# Fitting a nanobody to a helix-turn-helix protein

A binder facing greasy side chains interspersed with positive charges must cover the former without stranding the latter away from water or a polar partner. This is the problem posed by a helix-turn-helix domain-containing protein from Actinomycetes, at a site built from aromatic and leucine side chains, an arginine, a lysine and exposed backbone.

Target sequence: MAITTSNTESPLSQGALLTPGEVAVLFRVDPKTVTRWAQAGKLSAVRTLGGHRRFHEAEVRQLLQGVPQQRVGE

Starting nanobody: QLQLVESGGGLVQAGGSMRLSCAASGFADKITIGWHRQAPGKQRELVAKIIDEDLFDDDSVKGRFTISRDNTKNTVYLQMNSLKVEDTAVYYCAALADTPDYLVWYWGQGTQVTVSS

Modelled complex:
């Protein structure tokens, strides 16, 4: 795959995003539980322009795996 | 707080079998529980886990290891068959829990499994 050098960001705006329902499937919980986790600050969420919550897939999958991410540059 | 205690590790001949047990005690809503392992000089890796009633295992142990649960004893088992020298590692019981403040992983102390050729 060719790598484009244009405006690629590692912050929250560019990664794959999941809806609360998609996160709920991964954890095998009700989507309302995922919403409560976000409200309580247990799981980080971002919001769309319409105010809907989204979750970074990489963060969610790392949490489920239990393996710490390798520190980069440190 | 959730406490996890592994047992059943030790020395085993290649091709042999071993069963690990993990007794869970204390208070926590467990989202997932299962087994990880860490060989010397390597990163810890998932071996097998249970989420709700679904079972998951890593490809490296597929068909050889079976995870199971006894809810009446709050205990999780790892049946390891057809063991290979490369299965040598410290095996940890681990659970992801929904606590009042955090989603947090709890880990046992680990049990050594050594497979001799």
């Amino acid at each position: 795959m060719a790598i484009t050098t244009s405006n690629t960001e590692s912050p929250l705006s560019q990664g794959a995003l999941l809806t609360p329902g998609e996160v709920a499937v991964l954890f095998r919980v009700d989507p309302k539980t995922v919403t409560r986790w976000a409200q309580a600050g247990k799981l980080s969420a971002v919001r769309t322009l319409g105010g809907h919550r989204r979750f970074h897939e990489a963060e969610v999958r790392q949490l489920l795996q239990g393996v710490p991410q390798q520190r980069v540059g440190e | 707080q959730l406490q996890l205690v592994e047992s059943g590790g030790g020395l085993v001949q290649a091709g042999g079998s071993m069963r690990l047990s993990c007794a869970a005690s204390g208070f926590a809503d467990k989202i997932t529980i299962g087994w990880h392992r860490q060989a010397p000089g390597k990163q810890r890796e998932l071996v097998a886990k249970i989420i709700d009633e679904d079972l998951f295992d890593d490809d490296s142990v597929k068909g050889r290891f079976t995870i199971s649960r006894d809810n009446t004893k709050n205990t999780v088992y790892l049946q390891m068959n057809s063991l290979k020298v490369e299965d040598t590692a410290v095996y940890y019981c681990a659970a992801l829990a929904d606590t009042p403040d955090y989603l947090v992983w709890y880990w046992g102390q680990g049990t050594q499994v050594t497979v001799s050729s």

All structures and outcomes here are computed, so statements about binding describe how good an interface is predicted to be, untested by experiment. Numbering is sequential along each chain and follows no antibody scheme. Each trial substitutes nanobody residues in the best design so far and is compared with that design. CDR1, CDR2 and CDR3 are the nanobody's binding loops.

## Trial 1: F56I, T99D, Y102S

Phe56 in CDR2 grazes target Arg28. In CDR3, the Thr99 backbone hydrogen-bonds to target Lys42, which Tyr102 brushes. Together, F56I, T99D and Y102S are predicted to be severely damaging, and the starting design stays.

No reliable complex emerges. An aspartate near a lysine might seem attractive, but the original bond uses the backbone, so loop shape may matter more than charge here.

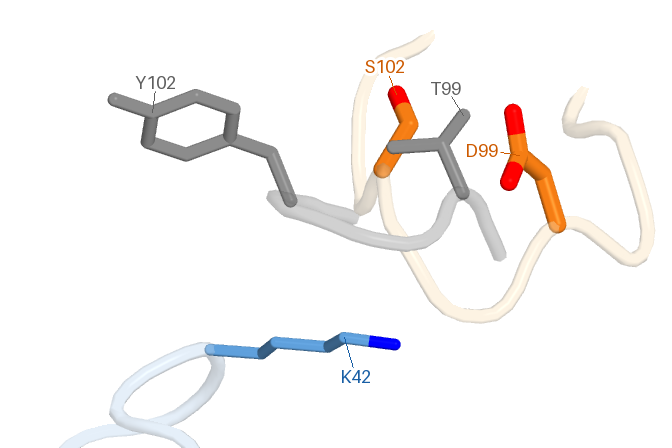
T99D and Y102S near target Lys42, overlaid on the earlier pose, with old side chains gray, new ones orange and target residues blue. In every panel, a dashed line is a polar contact in that particular model; a bond that most other predictions lack is treated as absent in the text.

## Trial 2: K49F, T99Y, Y102E

K49F replaces a CDR2 lysine at the edge of target Leu64, while T99Y and Y102E alter the CDR3 residues beside target Lys42. The variant is far less likely to bind, by the model, and is set aside.

Its position on the target is uncertain. The new rings may be hard to accommodate, although no single substitution can be blamed.

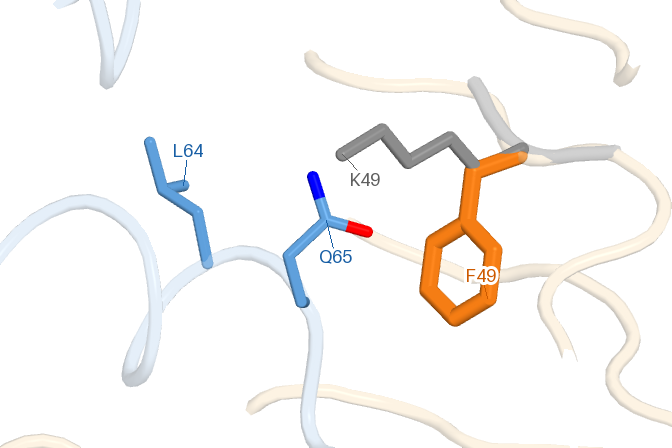
K49F beside target Leu64 and Gln65, overlaid on the earlier pose.

## Trial 3: T32I

Thr32 in CDR1 has no lasting contact with the target. With T32I, the nanobody is expected to be a much stronger binder and becomes the best design so far.

Ile32 rests against target Leu64, while the nanobody's Trp105 loses its contact with that leucine. Isoleucine keeps threonine's branched shape but trades the hydroxyl for a longer hydrocarbon arm, which probably lets it reach and cover this nonpolar surface.

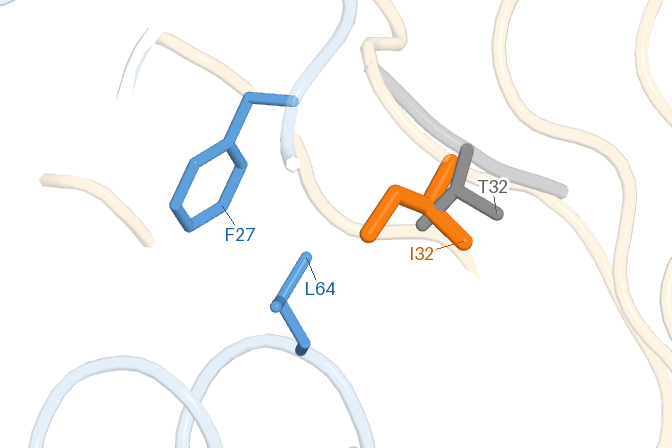
T32I with target Phe27 and Leu64.

## Trial 4: I31P, D52R, L103K

Ile31 in CDR1 lies against target Phe27 and Trp37, Asp52 in CDR2 against target Arg28, and Leu103 in CDR3 against target Trp37, Lys42 and Leu63. Combining I31P, D52R and L103K is predicted to be highly damaging, so none is kept.

The model cannot place this variant with confidence. Plausibly, the new positive charges repel the target's own, while proline distorts CDR1.

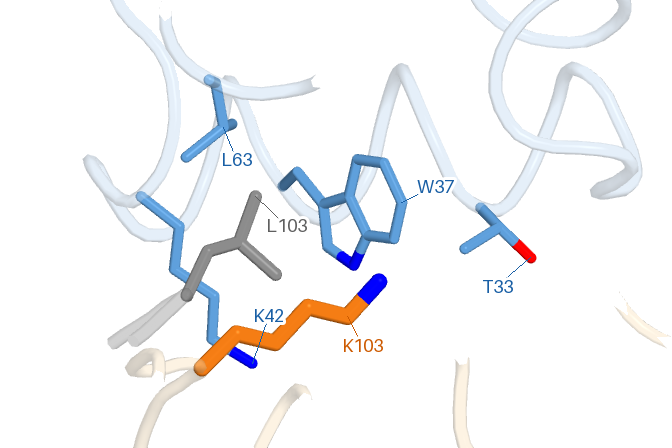
L103K among target Thr33, Trp37, Lys42 and Leu63, overlaid on the earlier pose.

## Trial 5: K49M, F56E, P100D

Lys49 now hydrogen-bonds to the backbone of target Leu64, while Phe56 skims target Arg28 and Pro100 in CDR3 skims target Lys42. K49M, F56E and P100D make the nanobody much less likely to bind, by the model, and are dropped.

No dependable structure results. Methionine cannot donate lysine's hydrogen bond, and losing proline may loosen CDR3; either could outweigh any attraction from the added acids.

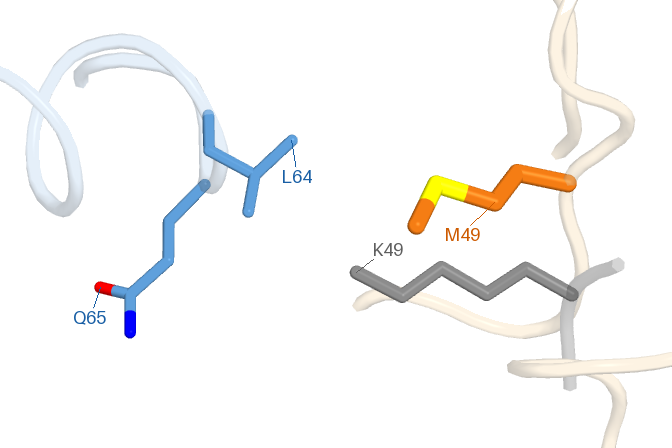
K49M beside target Leu64 and Gln65.

## Trial 6: I32W, K49W, L96I

I32W and K49W change residues that meet target Leu64, and L96I reshapes a CDR3 side chain touching target Phe27 and Leu63. The result is expected to be a far weaker binder and is not retained.

How it would sit is unresolved. Two tryptophans beside the same leucine may overcrowd it, though the shifted branch at position 96 could also contribute.

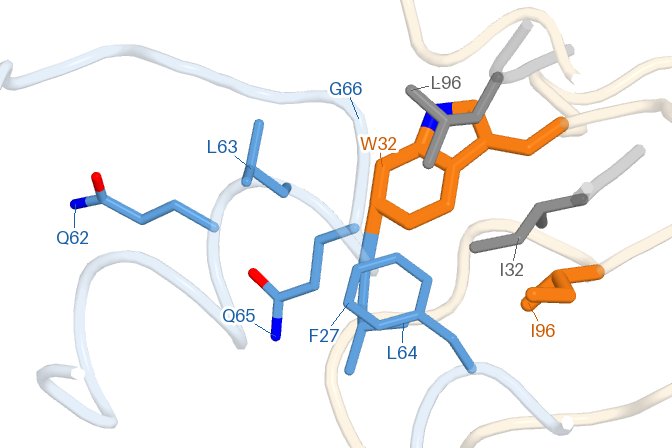
I32W and L96I near target Phe27, Leu63 and Leu64.

## Trial 7: K30I, E53T, Y102S

Neither Lys30 in CDR1 nor Glu53 in CDR2 touches the target steadily, and Tyr102 only brushes target Lys42. The set K30I, E53T and Y102S is predicted to be advantageous, and all three are carried forward.

The new residues engage the target no more than the old ones, so contacts do not explain the gain. Y102S also appears in trial 1, showing that a group's outcome need not apply to each member.

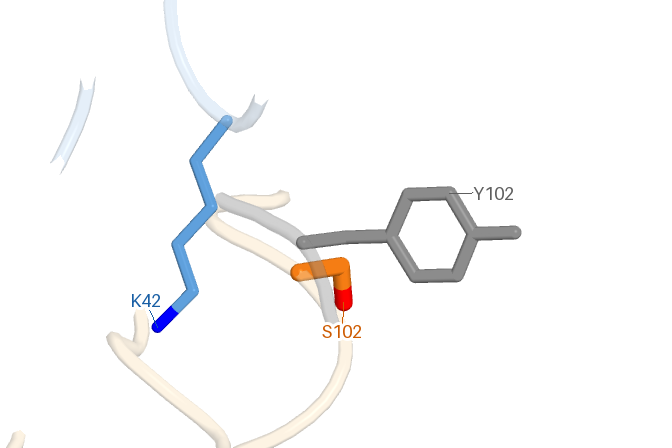
Y102S beside target Lys42.

## Trial 8: I31Y, S102Y, L103E

I31Y enlarges a residue now touching target Phe27, Val29 and Trp37. S102Y restores tyrosine near target Lys42, and L103E replaces the leucine against target Trp37, Lys42 and Leu63. By the model, binding becomes far less likely, and the variant is discarded.

No convincing arrangement is found. Burying glutamate against nonpolar groups is probably costly even with a lysine nearby, and Tyr31 may be too large.

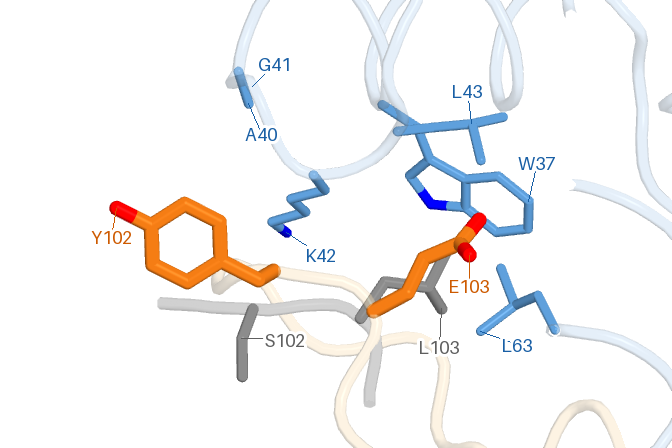
L103E and S102Y near target Trp37, Lys42 and Leu63, overlaid on the earlier pose.

## Trial 9: D98E

Asp98 in CDR3 leans on target Trp37, hydrogen-bonds to it and forms a salt bridge with target Lys42. D98E lengthens this side chain by one carbon. The variant is expected to be a weaker binder, so aspartate stays.

Glu98 keeps both polar interactions and adds a salt bridge to target Arg36. However, its packing shifts from target Trp37 to Lys42, and the nanobody's Leu103 loses contact with that lysine. The shorter acid's fit seems worth more than an extra charge pair.

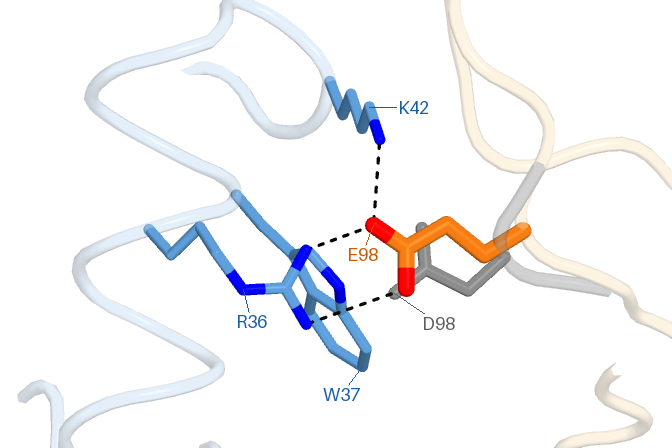
D98E with target Arg36, Trp37 and Lys42.

## Trial 10: K49E, D98Y, S102R

K49E reverses the charge of the residue bonded to target Leu64's backbone. D98Y replaces the acid holding target Trp37 and Lys42, and S102R changes a serine grazing that lysine. The combination is predicted to be very damaging and is rejected.

Without a trustworthy pose, the cause is uncertain, but target Lys42 would lose a negative partner and gain a positive neighbor.

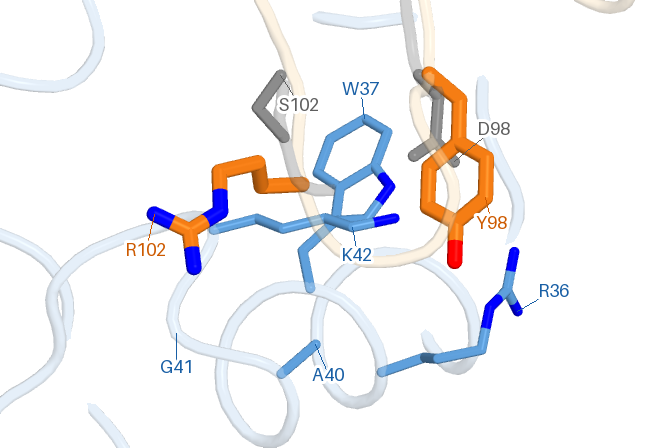
D98Y and S102R near target Arg36, Trp37 and Lys42, overlaid on the earlier pose.

## Trial 11: A28T, D52G, T53S

The nanobody's Ala28 in CDR1 and Thr53 in CDR2 make no persistent contact, whereas Asp52 lies against target Arg28. With A28T, D52G and T53S, the design is more likely to bind, by the model, and becomes the best design so far.

Thr28 and Ser53 remain unengaged, and Gly52 scarcely reaches the arginine. In the framework, Trp107 gains contact with target Pro68, while His36 loses its hydrogen bond to target Gln65's backbone. The nanobody may settle slightly differently, but the credit cannot be divided.

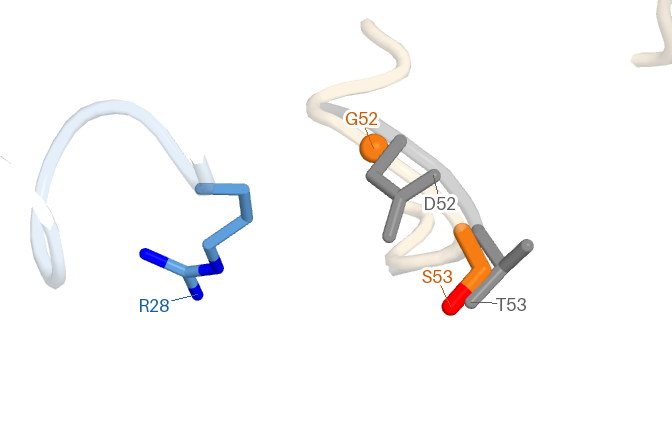
D52G and T53S beside target Arg28.

## Trial 12: D54Y, D98W, P100V

Asp54 in CDR2 forms a salt bridge with target Arg28, and Asp98 forms one with target Lys42, which Pro100 lightly touches. After D54Y, D98W and P100V, a much weaker binder is expected, and the substitutions are abandoned.

The model gives no credible complex, possibly because both basic residues lose their acidic partners to bulky rings.

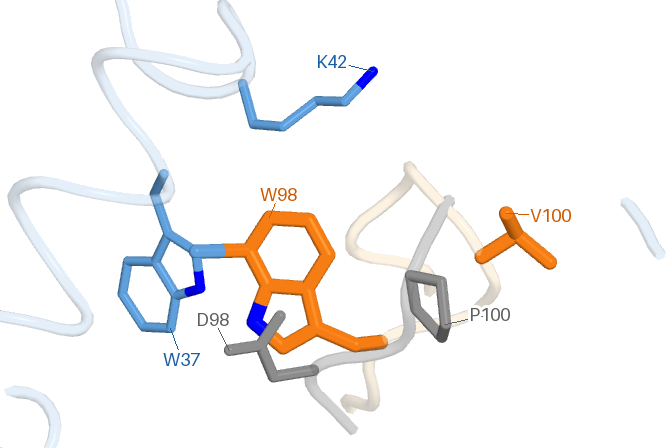
D98W and P100V with target Trp37 and Lys42.

## Trial 13: D98Y, L103D, W105L

D98Y and L103D replace residues that both meet target Trp37 and Lys42. W105L replaces the CDR3 tryptophan that hydrogen-bonds to target Leu63's backbone and covers target Gly66. The trio is predicted to be severely damaging and goes no further.

The binding geometry is undetermined. Much of CDR3's polar and nonpolar chemistry changes at once, so several losses probably add up.

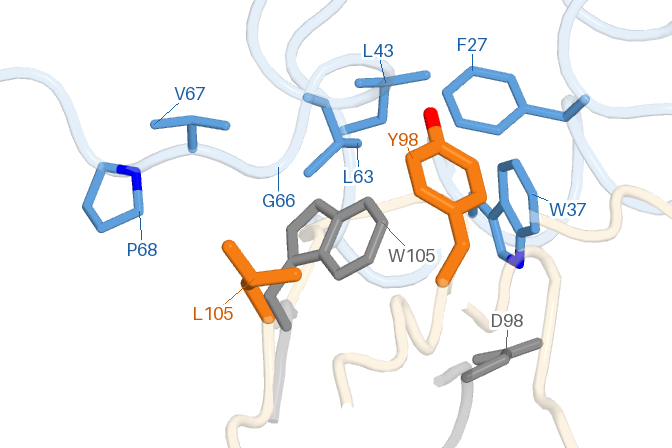
W105L and D98Y near target Trp37, Leu63 and Gly66, overlaid on the earlier pose.

## Trial 14: W105M

W105M alone changes the residue that engages target Leu63 and Gly66. This variant is far less likely to bind, by the model, so tryptophan remains.

Met105 still touches target Gly66 but cannot donate the hydrogen bond. Leu103 loses target Lys42 and Leu63, and Ile31 loses target Val29, although His36 regains its bond to target Gln65. The broad, rigid indole probably helps seat the rest of the interface.

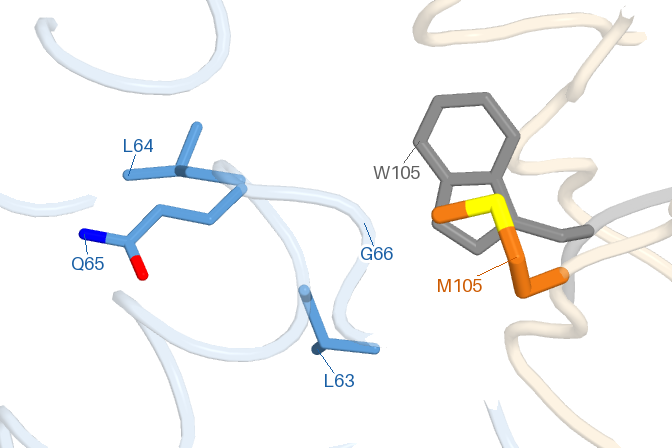
W105M beside target Leu63, Leu64, Gln65 and Gly66.

## Trial 15: I31P, P100M, L103F

Ile31 and Leu103 both press against target Trp37 and its nonpolar neighbors, while Pro100 grazes target Lys42. I31P, P100M and L103F yield what is expected to be a far weaker binder, which is not kept.

No secure placement emerges. Adding proline to one loop and removing it from another may reshape both, and Phe103 may not fit.

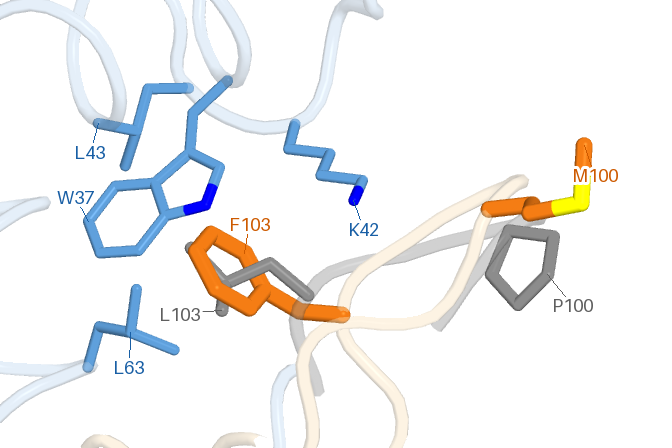
L103F and P100M with target Trp37, Lys42, Leu43 and Leu63.

## Trial 16: I31V

I31V trims one carbon from the side chain touching target Phe27, Val29 and Trp37. It is predicted to be tolerated, with essentially no change, and the best design so far keeps isoleucine.

Val31 holds both aromatic residues but misses target Val29, and Trp107 loses target Pro68. Those contacts appear dispensable while the rings stay covered.

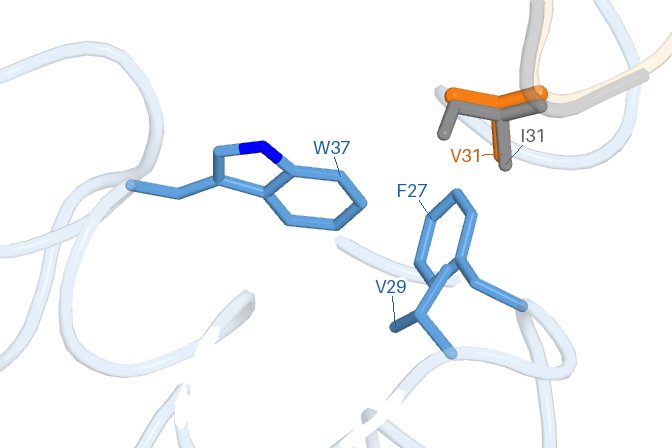
I31V with target Phe27, Val29 and Trp37.

## Trial 17: D98N, P100T, L103M

D98N neutralizes the acid bonded to target Trp37 and Lys42, P100T replaces the proline near that lysine, and L103M changes the leucine touching both residues and target Leu63. The design is less likely to bind, by the model, and is passed over.

Asn98 makes only a hydrogen bond to target Lys42. Met103 keeps target Trp37 and Lys42 but loses target Leu63, and Ile31 loses target Val29. These mild exchanges seem to preserve the interface while loosening both charge pairing and packing.

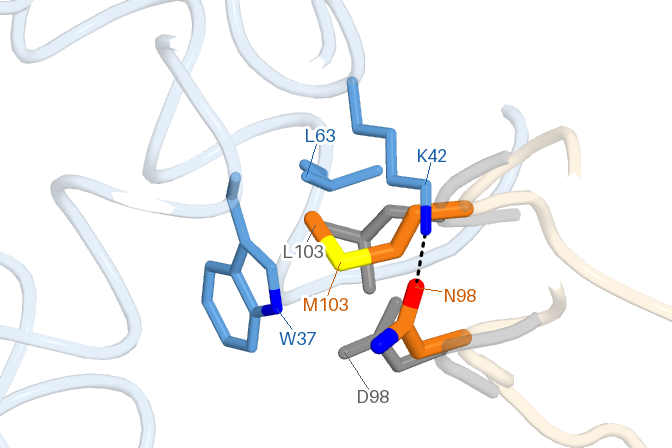
L103M and D98N with target Trp37, Lys42 and Leu63.

## Trial 18: D57Y, S102A, W105Y

Asp57 in CDR2 has no stable contact, Ser102 skims target Lys42, and Trp105 engages target Leu63 and Gly66. Together, D57Y, S102A and W105Y are predicted to be damaging and are not adopted.

Tyr57 and Ala102 add no contacts. Tyr105 lies against target Leu63 and Gly66 and hydrogen-bonds to both backbones, yet Leu103 loses target Leu63 and Ile31 loses target Val29. Local gains may come at the expense of overall fit, though W105Y is not tested alone.

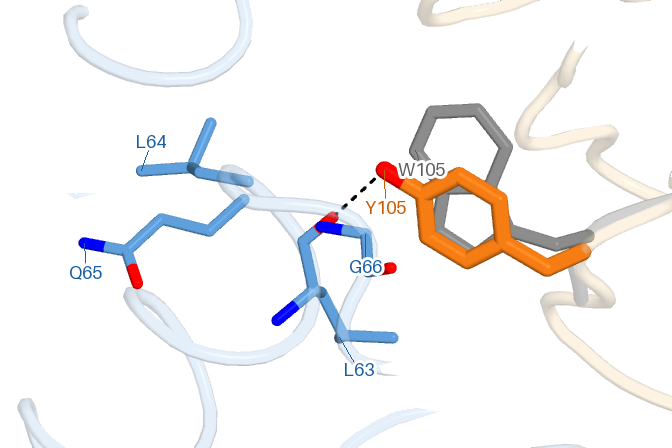
W105Y beside target Leu63, Leu64, Gln65 and Gly66.

## The resulting design and what the target wants

The overall best is the design from trial 11, carrying A28T, K30I, T32I, D52G, E53S (by way of threonine) and Y102S. Its interface is modelled with confidence, and it is expected to be a much stronger binder than the start.

Final sequence: QLQLVESGGGLVQAGGSMRLSCAASGFTDIIIIGWHRQAPGKQRELVAKIIGSDLFDDDSVKGRFTISRDNTKNTVYLQMNSLKVEDTAVYYCAALADTPDSLVWYWGQGTQVTVSS

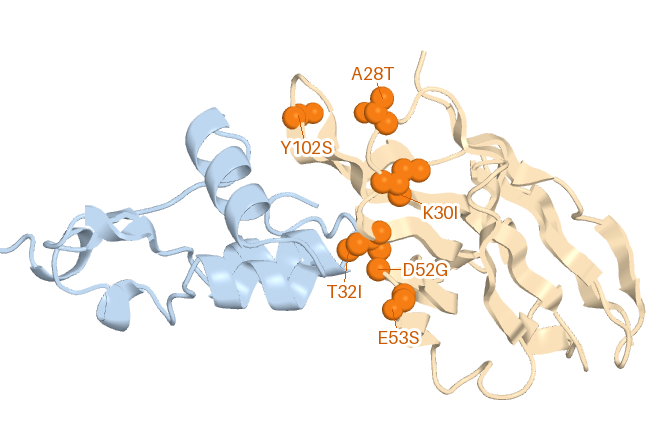
The final complex, with the target pale blue, the nanobody pale orange and side chains that differ from the start as orange spheres.

The predictions favor medium-sized aliphatic side chains at nanobody positions 31, 32, 51, 96 and 103, covering target Phe27, Trp37, Leu63 and Leu64. Isoleucine at 32 gives the clearest individual gain, and valine suffices at 31.

Around this center, they favor short acids facing the target's positive charges: Asp98 for target Lys42 and Trp37 and, on less direct evidence, Asp54 for target Arg28. At 105, they favor tryptophan, which offers the target's backbone both a flat surface and a hydrogen bond donor.

They disfavor lengthening Asp98 or exchanging Trp105 for methionine. Judging only from combined substitutions, they also argue against charge at 103, proline at 31, bulky rings at 31, 32, 49 or 98, and removing the acids that form the salt bridges.